# Side-chain changes in a minibinder against toxin Doc

The target is toxin Doc from Clostridiaceae.

Target sequence: MKYISLEYIIKLHDKMIGITGGSKGIRDIELLKSSIENSRATFGGEDLYPTAESKCANICFNIIKNHAFVDCNKRTGIYVMLMLLEYNNIKLTRCAILA

Starting binder: MSESEAKELAKIVAKGLKSDDDDDKELKKKLAKIFEKNPDAAKAITRLVRAFRKHESPEEFVRAVESFISIAKKYKNEEFREAAERIMEVLIRQ

A model of the two together, with the target as the first chain:
């Protein structure tokens, strides 16, 4: 699976704030990093999330649950998931809200 | 499923996406159309909305999203694509 950079995820959050409103800022950058990296977690030598779909869904869950941003964690989680899916050739939506 | 069953399920799903539903009338119409013809899509969409509403376990959330993606890949038609986009837009606006 292809990943996007932490910097790009922060840019996506800023863009979402600009579109929908809300407060900018990262509450905890280490939680944001771990939200992404937990998608690579293994148990007993096997990936917990073996497919691109499962990894992207896990990242969405982690961004929402960990609340690493000041605001728009649900919105950012969904947006990041949709962008990662598309980057891996899985297009669910037109990316009109992303343009 | 029957038209009336599809309409009722569409109301439940739309309500699960929002606490109040004034701007979900178009979504309810699209969902009812899809659910009437496609019970498997109805199941997947309902599971997805529940997963976002309840913040279930990581495993259950991932399974709900995977099921939705699988259905989205299966039903490559304009009605489903529009409904999927609308669901994501509504979820994002929360």

All structures and binding effects described here come from computation, not from measurement.

## 1. Binder positions 52 and 61

The first candidate changes phenylalanine 52 to asparagine and phenylalanine 61 to serine, and comes out far behind the starting design in the prediction. No reliable binding pose emerges. In the parent, Phe52 rests against the target's Cys60, Ile64 and Ile78, while the binder's Phe61 meets the target's Cys60 and Phe61. Small polar groups probably cannot cover this hydrophobic patch.

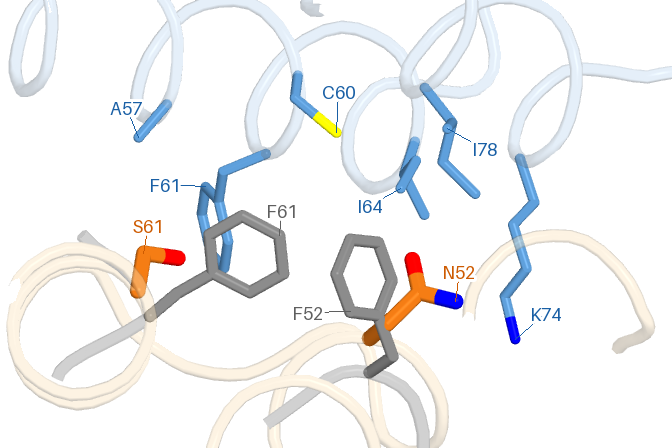
Asn52 and Ser61 overlaid on the parent's pose near target Cys60, Phe61, Ile64 and Ile78, with old side chains gray, new ones orange and target residues blue. Dashes in these pictures mark polar contacts in a single prediction; some don't hold up in repeat predictions, and the text doesn't count them.

## 2. Binder positions 52, 61 and 84

Mutating phenylalanine 52 to tyrosine, phenylalanine 61 to methionine and alanine 84 to serine gives a candidate that ranks far lower, again without a dependable pose. Tyrosine adds a hydroxyl at the hydrophobic patch, and methionine gives up a flat ring. Ala84 only grazes the target's Leu92 and Thr93 in the parent, but its mutation may contribute too.

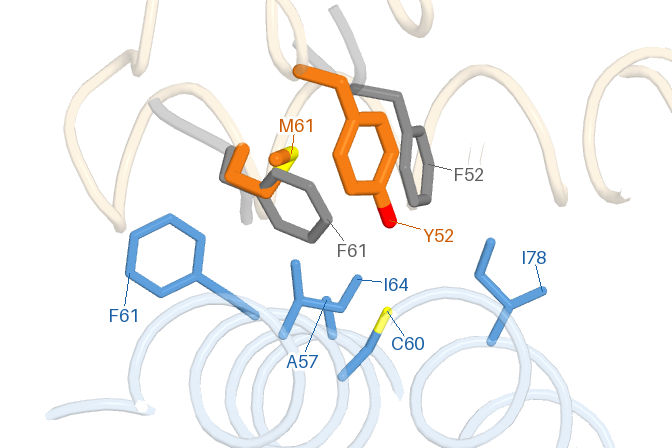
Tyr52 and Met61 with target Cys60, Phe61, Ile64 and Ile78.

## 3. Binder position 65

With valine 65 changed to leucine, the candidate is expected to be a much weaker binder. Leucine keeps valine's contacts with the target's Ala57 and Met81 and also reaches Cys60. However, the pose shifts: the binder's Phe52 leaves target Cys60 and Ile64, and its Glu85 loses a hydrogen bond to the target's Arg94 backbone. The site seems too tight for an extra carbon.

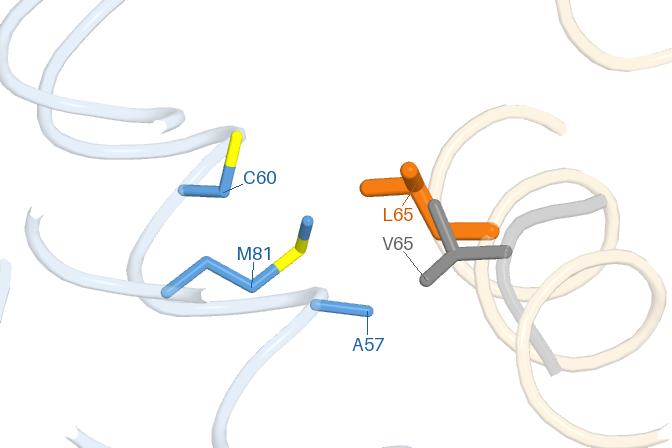
Valine 65 to leucine beside target Ala57, Cys60 and Met81.

## 4. Binder positions 52, 62 and 92

This candidate combines phenylalanine 52 to leucine, valine 62 to glutamate and isoleucine 92 to aspartate, and scores far below the parent. Its placement is uncertain. In the parent, Val62 nestles among the target's Tyr49, Ser54, Ala57 and Asn58, and Ile92 lies against target Met16 and Ile78. Burying charges at these sites is probably costly, as may be losing the ring at 52.

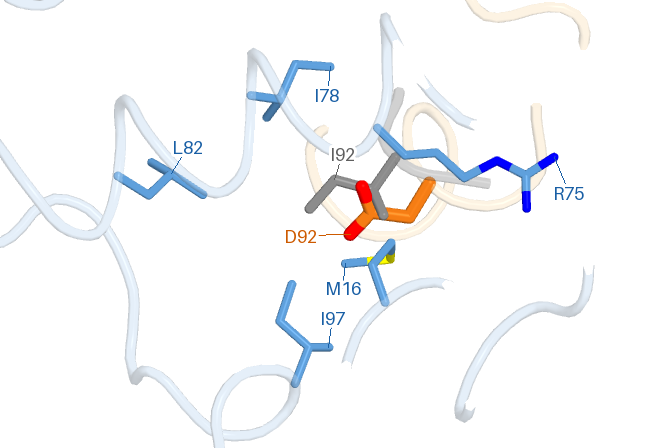
Asp92 overlaid on the parent's pose near target Met16, Arg75 and Ile78.

## 5. Binder positions 57, 68 and 89

Serine 57 to threonine, phenylalanine 68 to isoleucine and glutamate 89 to glutamine together rank lower. Thr57 still brushes the target's Phe61, and Ile68 still meets target Leu92, while Gln89 loses a faint contact with target Ile97. Elsewhere, the binder's Phe52 parts from target Cys60 and Ile64, which may matter more than the local changes.

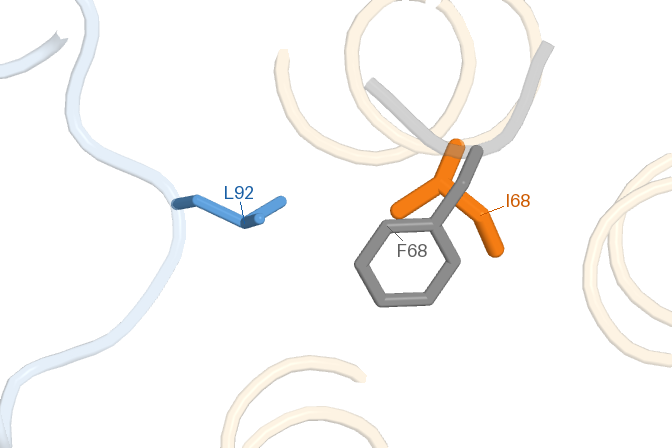
Phenylalanine 68 to isoleucine beside target Leu92.

## 6. Binder position 94

Changing glutamine 94 to asparagine leaves the prediction about level. The binder's last residue trades glancing contacts with the target's Lys74 and Arg75 for a backbone hydrogen bond to Arg75. A bond at a chain end may be too mobile to add much, and the parent stays.

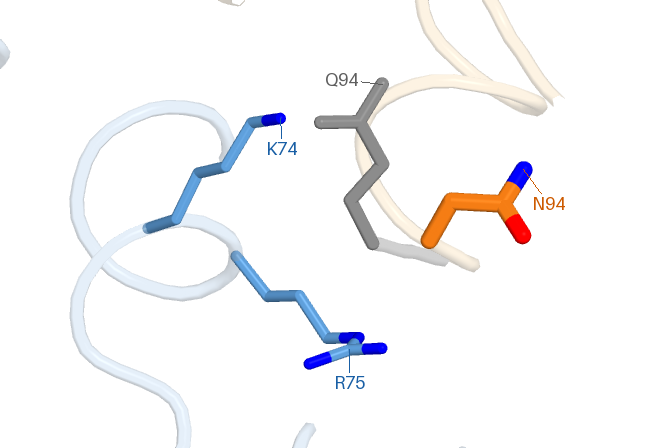
Glutamine 94 to asparagine near target Lys74 and Arg75.

## 7. Binder positions 58, 85 and 92

Proline 58 to valine, glutamate 85 to serine and isoleucine 92 to methionine yield a candidate that comes out ahead in the prediction and becomes the parent. Val58 keeps proline's contact with the target's Phe61. Ser85 gives up the salt bridge to target Arg94 but retains the hydrogen bond to its backbone. Met92 lies along target Arg75 and Ile78, without isoleucine's Met16 contact or backbone bond to Arg75. The binder's Arg81 and Glu82 now reach target Thr93 and Arg94, respectively. Helix 5 may seat better, though no single mutation can be credited.

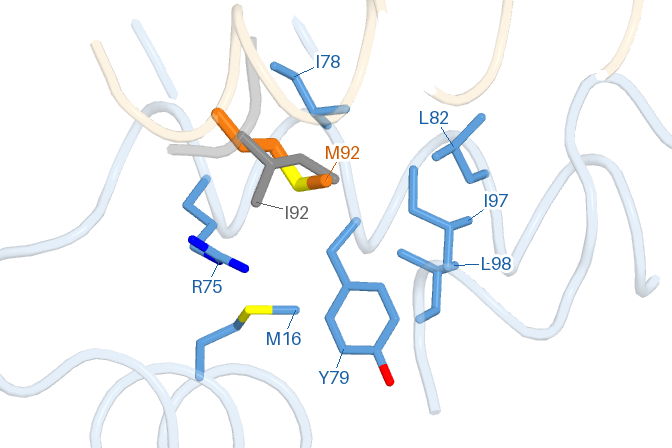
Isoleucine 92 to methionine among target Met16, Arg75 and Ile78.

## 8. Binder position 62

A candidate with valine 62 changed to isoleucine ranks about even with the parent and is not kept. Isoleucine touches the same target residues, Tyr49, Ser54, Ala57 and Asn58. This site apparently accepts an extra carbon without rewarding it.

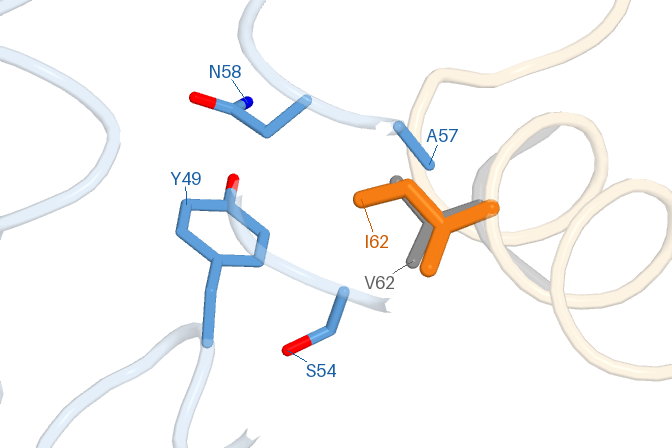
Valine 62 to isoleucine among target Tyr49, Ser54, Ala57 and Asn58.

## 9. Binder positions 52, 58 and 66

Phenylalanine 52 to leucine, valine 58 to aspartate and glutamate 66 to tyrosine put the candidate far behind in the prediction. No trustworthy pose is found. The mutations shrink a hydrophobic side chain, place a charge where valine meets the target's Phe61, and bring a bulky ring near target Ser54. Any of these could hurt.

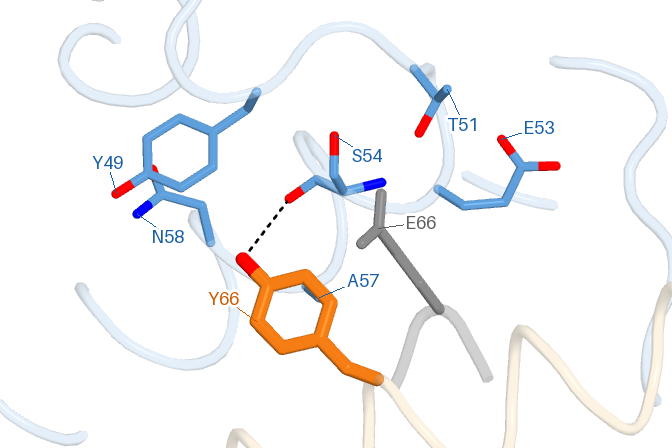
Glutamate 66 to tyrosine near target Thr51, Glu53 and Ser54.

## 10. Binder positions 58, 62 and 73

The candidate carrying valine 58 to glutamine, valine 62 to isoleucine and lysine 73 to arginine scores about the same as the parent, which is retained. Gln58 stays against the target's Phe61 and adds a hydrogen bond to target Tyr49. Ile62 keeps valine's neighbors, and Arg73 preserves the salt bridge with target Glu53. The new bond may merely replace one with water.

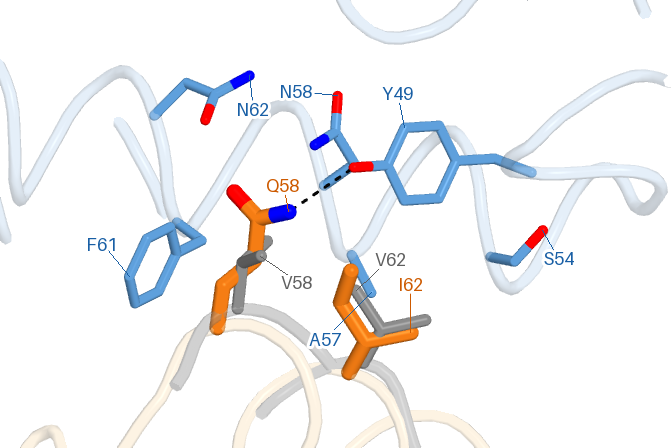
Ile62 and Gln58 near target Tyr49, Asn58 and Phe61.

## 11. Binder positions 16 and 55

With glycine 16 changed to leucine and histidine 55 to glycine, the candidate is expected to be a stronger binder and becomes the parent. The contacts do not explain why. Position 16 has no lasting target contact before or after, and Gly55 loses histidine's hydrogen bond to the target's Lys65. Leucine may steady helix 1, or glycine may ease the loop.

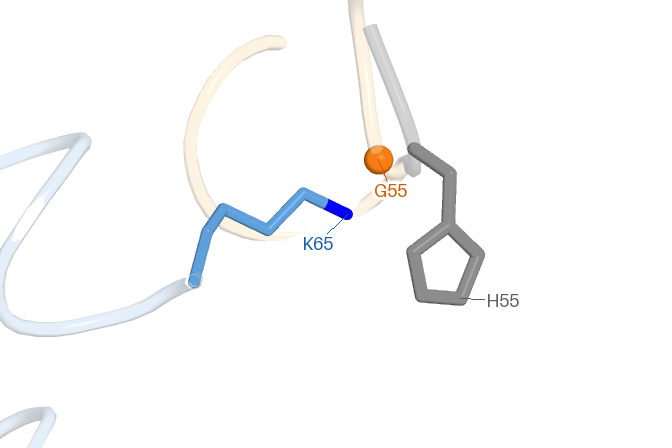
Histidine 55 to glycine near target Lys65.

## 12. Binder positions 52, 72 and 78

Mutating phenylalanine 52 to leucine, alanine 72 to glycine and glutamate 78 to tyrosine sends the candidate below the parent in rank. Leu52 only skims the target's Ile64, Lys74 and Ile78, suggesting that it underfills the ring's space. Gly72 loses a light touch on target Leu92 and may loosen helix 4. Tyr78 replaces a salt bridge to target Arg94 with a hydrogen bond and packing.

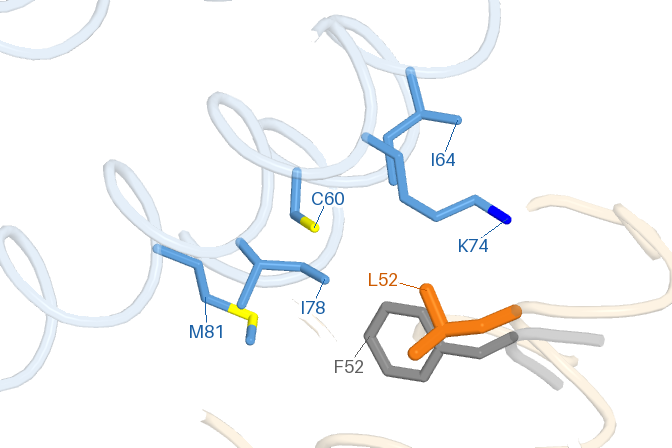
Phenylalanine 52 to leucine near target Cys60, Ile64 and Ile78.

## 13. Binder position 58

Valine 58 to isoleucine makes little difference to the prediction, so valine stays. Both side chains lean on the target's Phe61, and the added carbon finds no new partner.

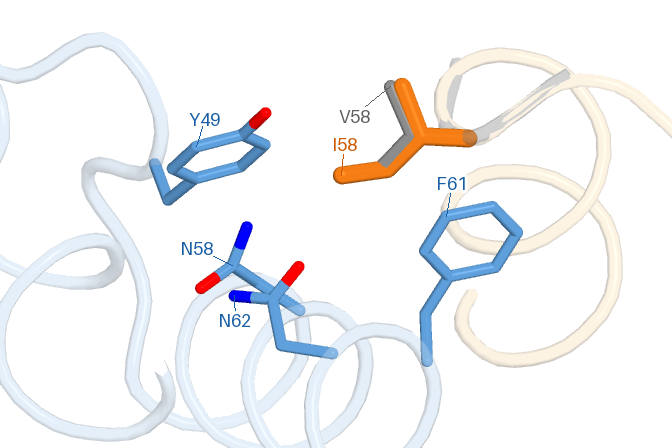
Valine 58 to isoleucine near target Tyr49 and Phe61.

## 14. Binder position 93

Changing arginine 93 to alanine lifts the candidate above the parent in rank, and it takes the parent's place. Arg93 makes a backbone hydrogen bond to the target's Arg75, which alanine merely brushes. Meanwhile, the binder's Ala84 and Met88 settle against target Leu92 and Thr93, respectively, and its Arg53 is no longer close to target Lys74. Less positive charge near the target's Lys74 and Arg75 plausibly reduces repulsion.

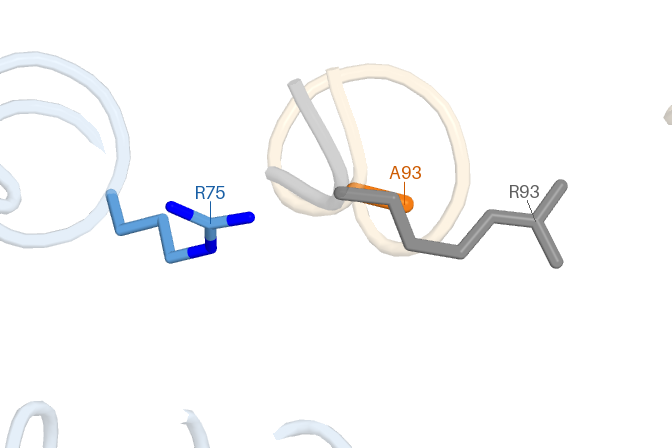
Arginine 93 to alanine beside target Arg75.

## 15. Binder positions 91 and 92

Leucine 91 to tryptophan and methionine 92 to glutamate produce a candidate expected to be a far weaker binder. Trp91 presses against the target's Ile64, Lys74 and Ile78, while the binder's Phe52 loses target Cys60, Ile64 and Ile78, as though crowded out. Glu92 gains a salt bridge with target Arg75 but loses the contacts methionine makes in this parent with target Met16 and Ile78.

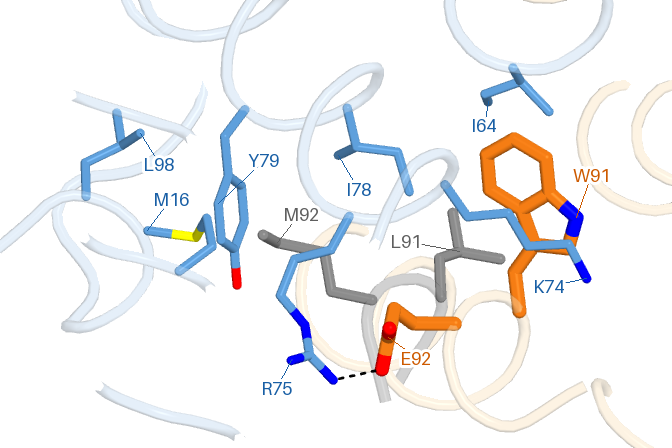
Glu92 and Trp91 near target Met16, Ile64, Arg75 and Ile78.

## 16. Binder positions 68 and 69

This candidate changes phenylalanine 68 to leucine and isoleucine 69 to phenylalanine, and comes out behind in the prediction. Leu68 loses hold of the target's Leu92. Phe69 keeps isoleucine's contacts with target Glu53, Leu85 and Leu92 and adds Ile90, but the binder's Phe52 again slips off target Cys60 and Ile64. Moving the ring may disturb how helix 4 sits.

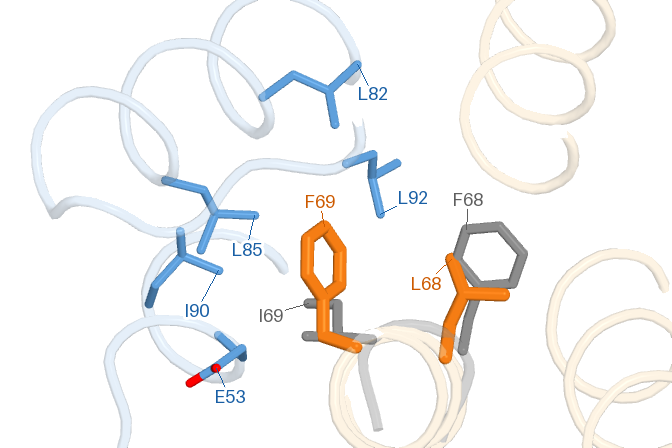
Phe69 and Leu68 near target Leu85, Ile90 and Leu92.

## 17. Binder positions 62 and 82

Valine 62 to tryptophan with glutamate 82 to tryptophan scores far below the parent, and the pose is unresolved. Trp62 is probably too large for the space by the target's Tyr49, Ser54 and Ala57, and Trp82 cannot form glutamate's salt bridge with target Arg94.

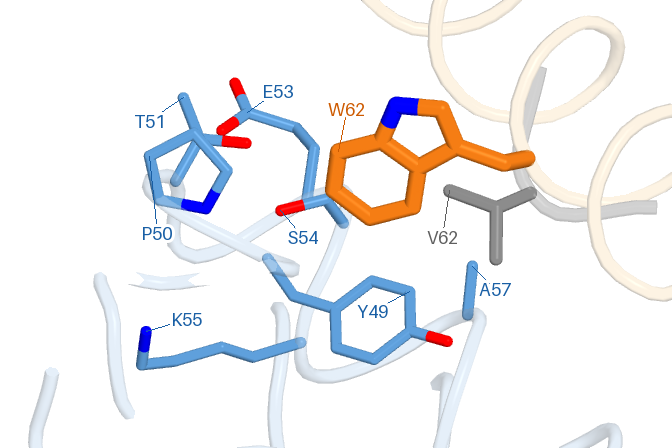
Trp62 overlaid on the parent's pose near target Tyr49, Ser54 and Ala57.

## What the target asks of a binder

The best design is candidate 14, which carries Leu16, Gly55, Val58, Ser85, Met92 and Ala93. It ranks far above the starting design, and its interface is predicted with confidence.

Final binder: MSESEAKELAKIVAKLLKSDDDDDKELKKKLAKIFEKNPDAAKAITRLVRAFRKGESVEEFVRAVESFISIAKKYKNEEFREAASRIMEVLMAQ

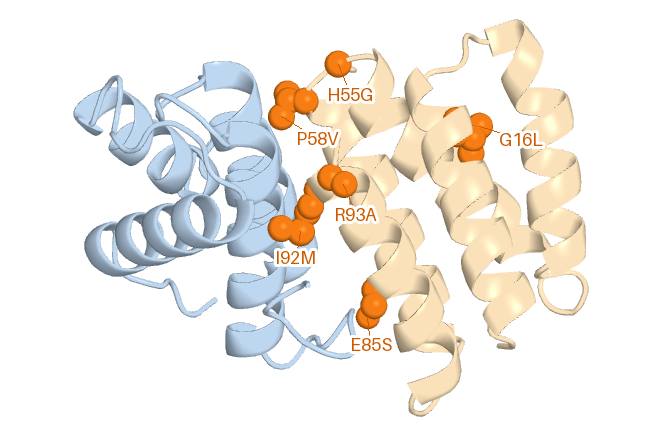
The final complex, with the target pale blue, the binder pale orange and side chains that differ from the start as orange spheres.

The predictions favor a closely fitted hydrophobic core. The binder's Phe52 and Phe61 cover the target's Cys60, Phe61, Ile64 and Ile78. Neither is mutated alone, but every candidate that replaces either ranks lower, as do those in which Phe52 is pulled from Cys60 and Ile64. Along binder helix 4, the favored residues are valine at 65, valine or isoleucine at 58 and 62, and Phe68 and Ile69 against target Leu92. On helix 5, Met88 meets target Leu82 and Thr93, and Met92 meets target Met16 and Ile78.

Around this core, the favored design has a positive side chain at 73 for target Glu53, Glu82 and Ser85 for target Arg94, and a small neutral residue at 93. The predictions argue against leucine at 65 and, from combined mutations only, against acidic residues at 58, 62 or 92 and tryptophan at 62 or 91. A new contact or hydrogen bond appears worth little if it unsettles the existing fit.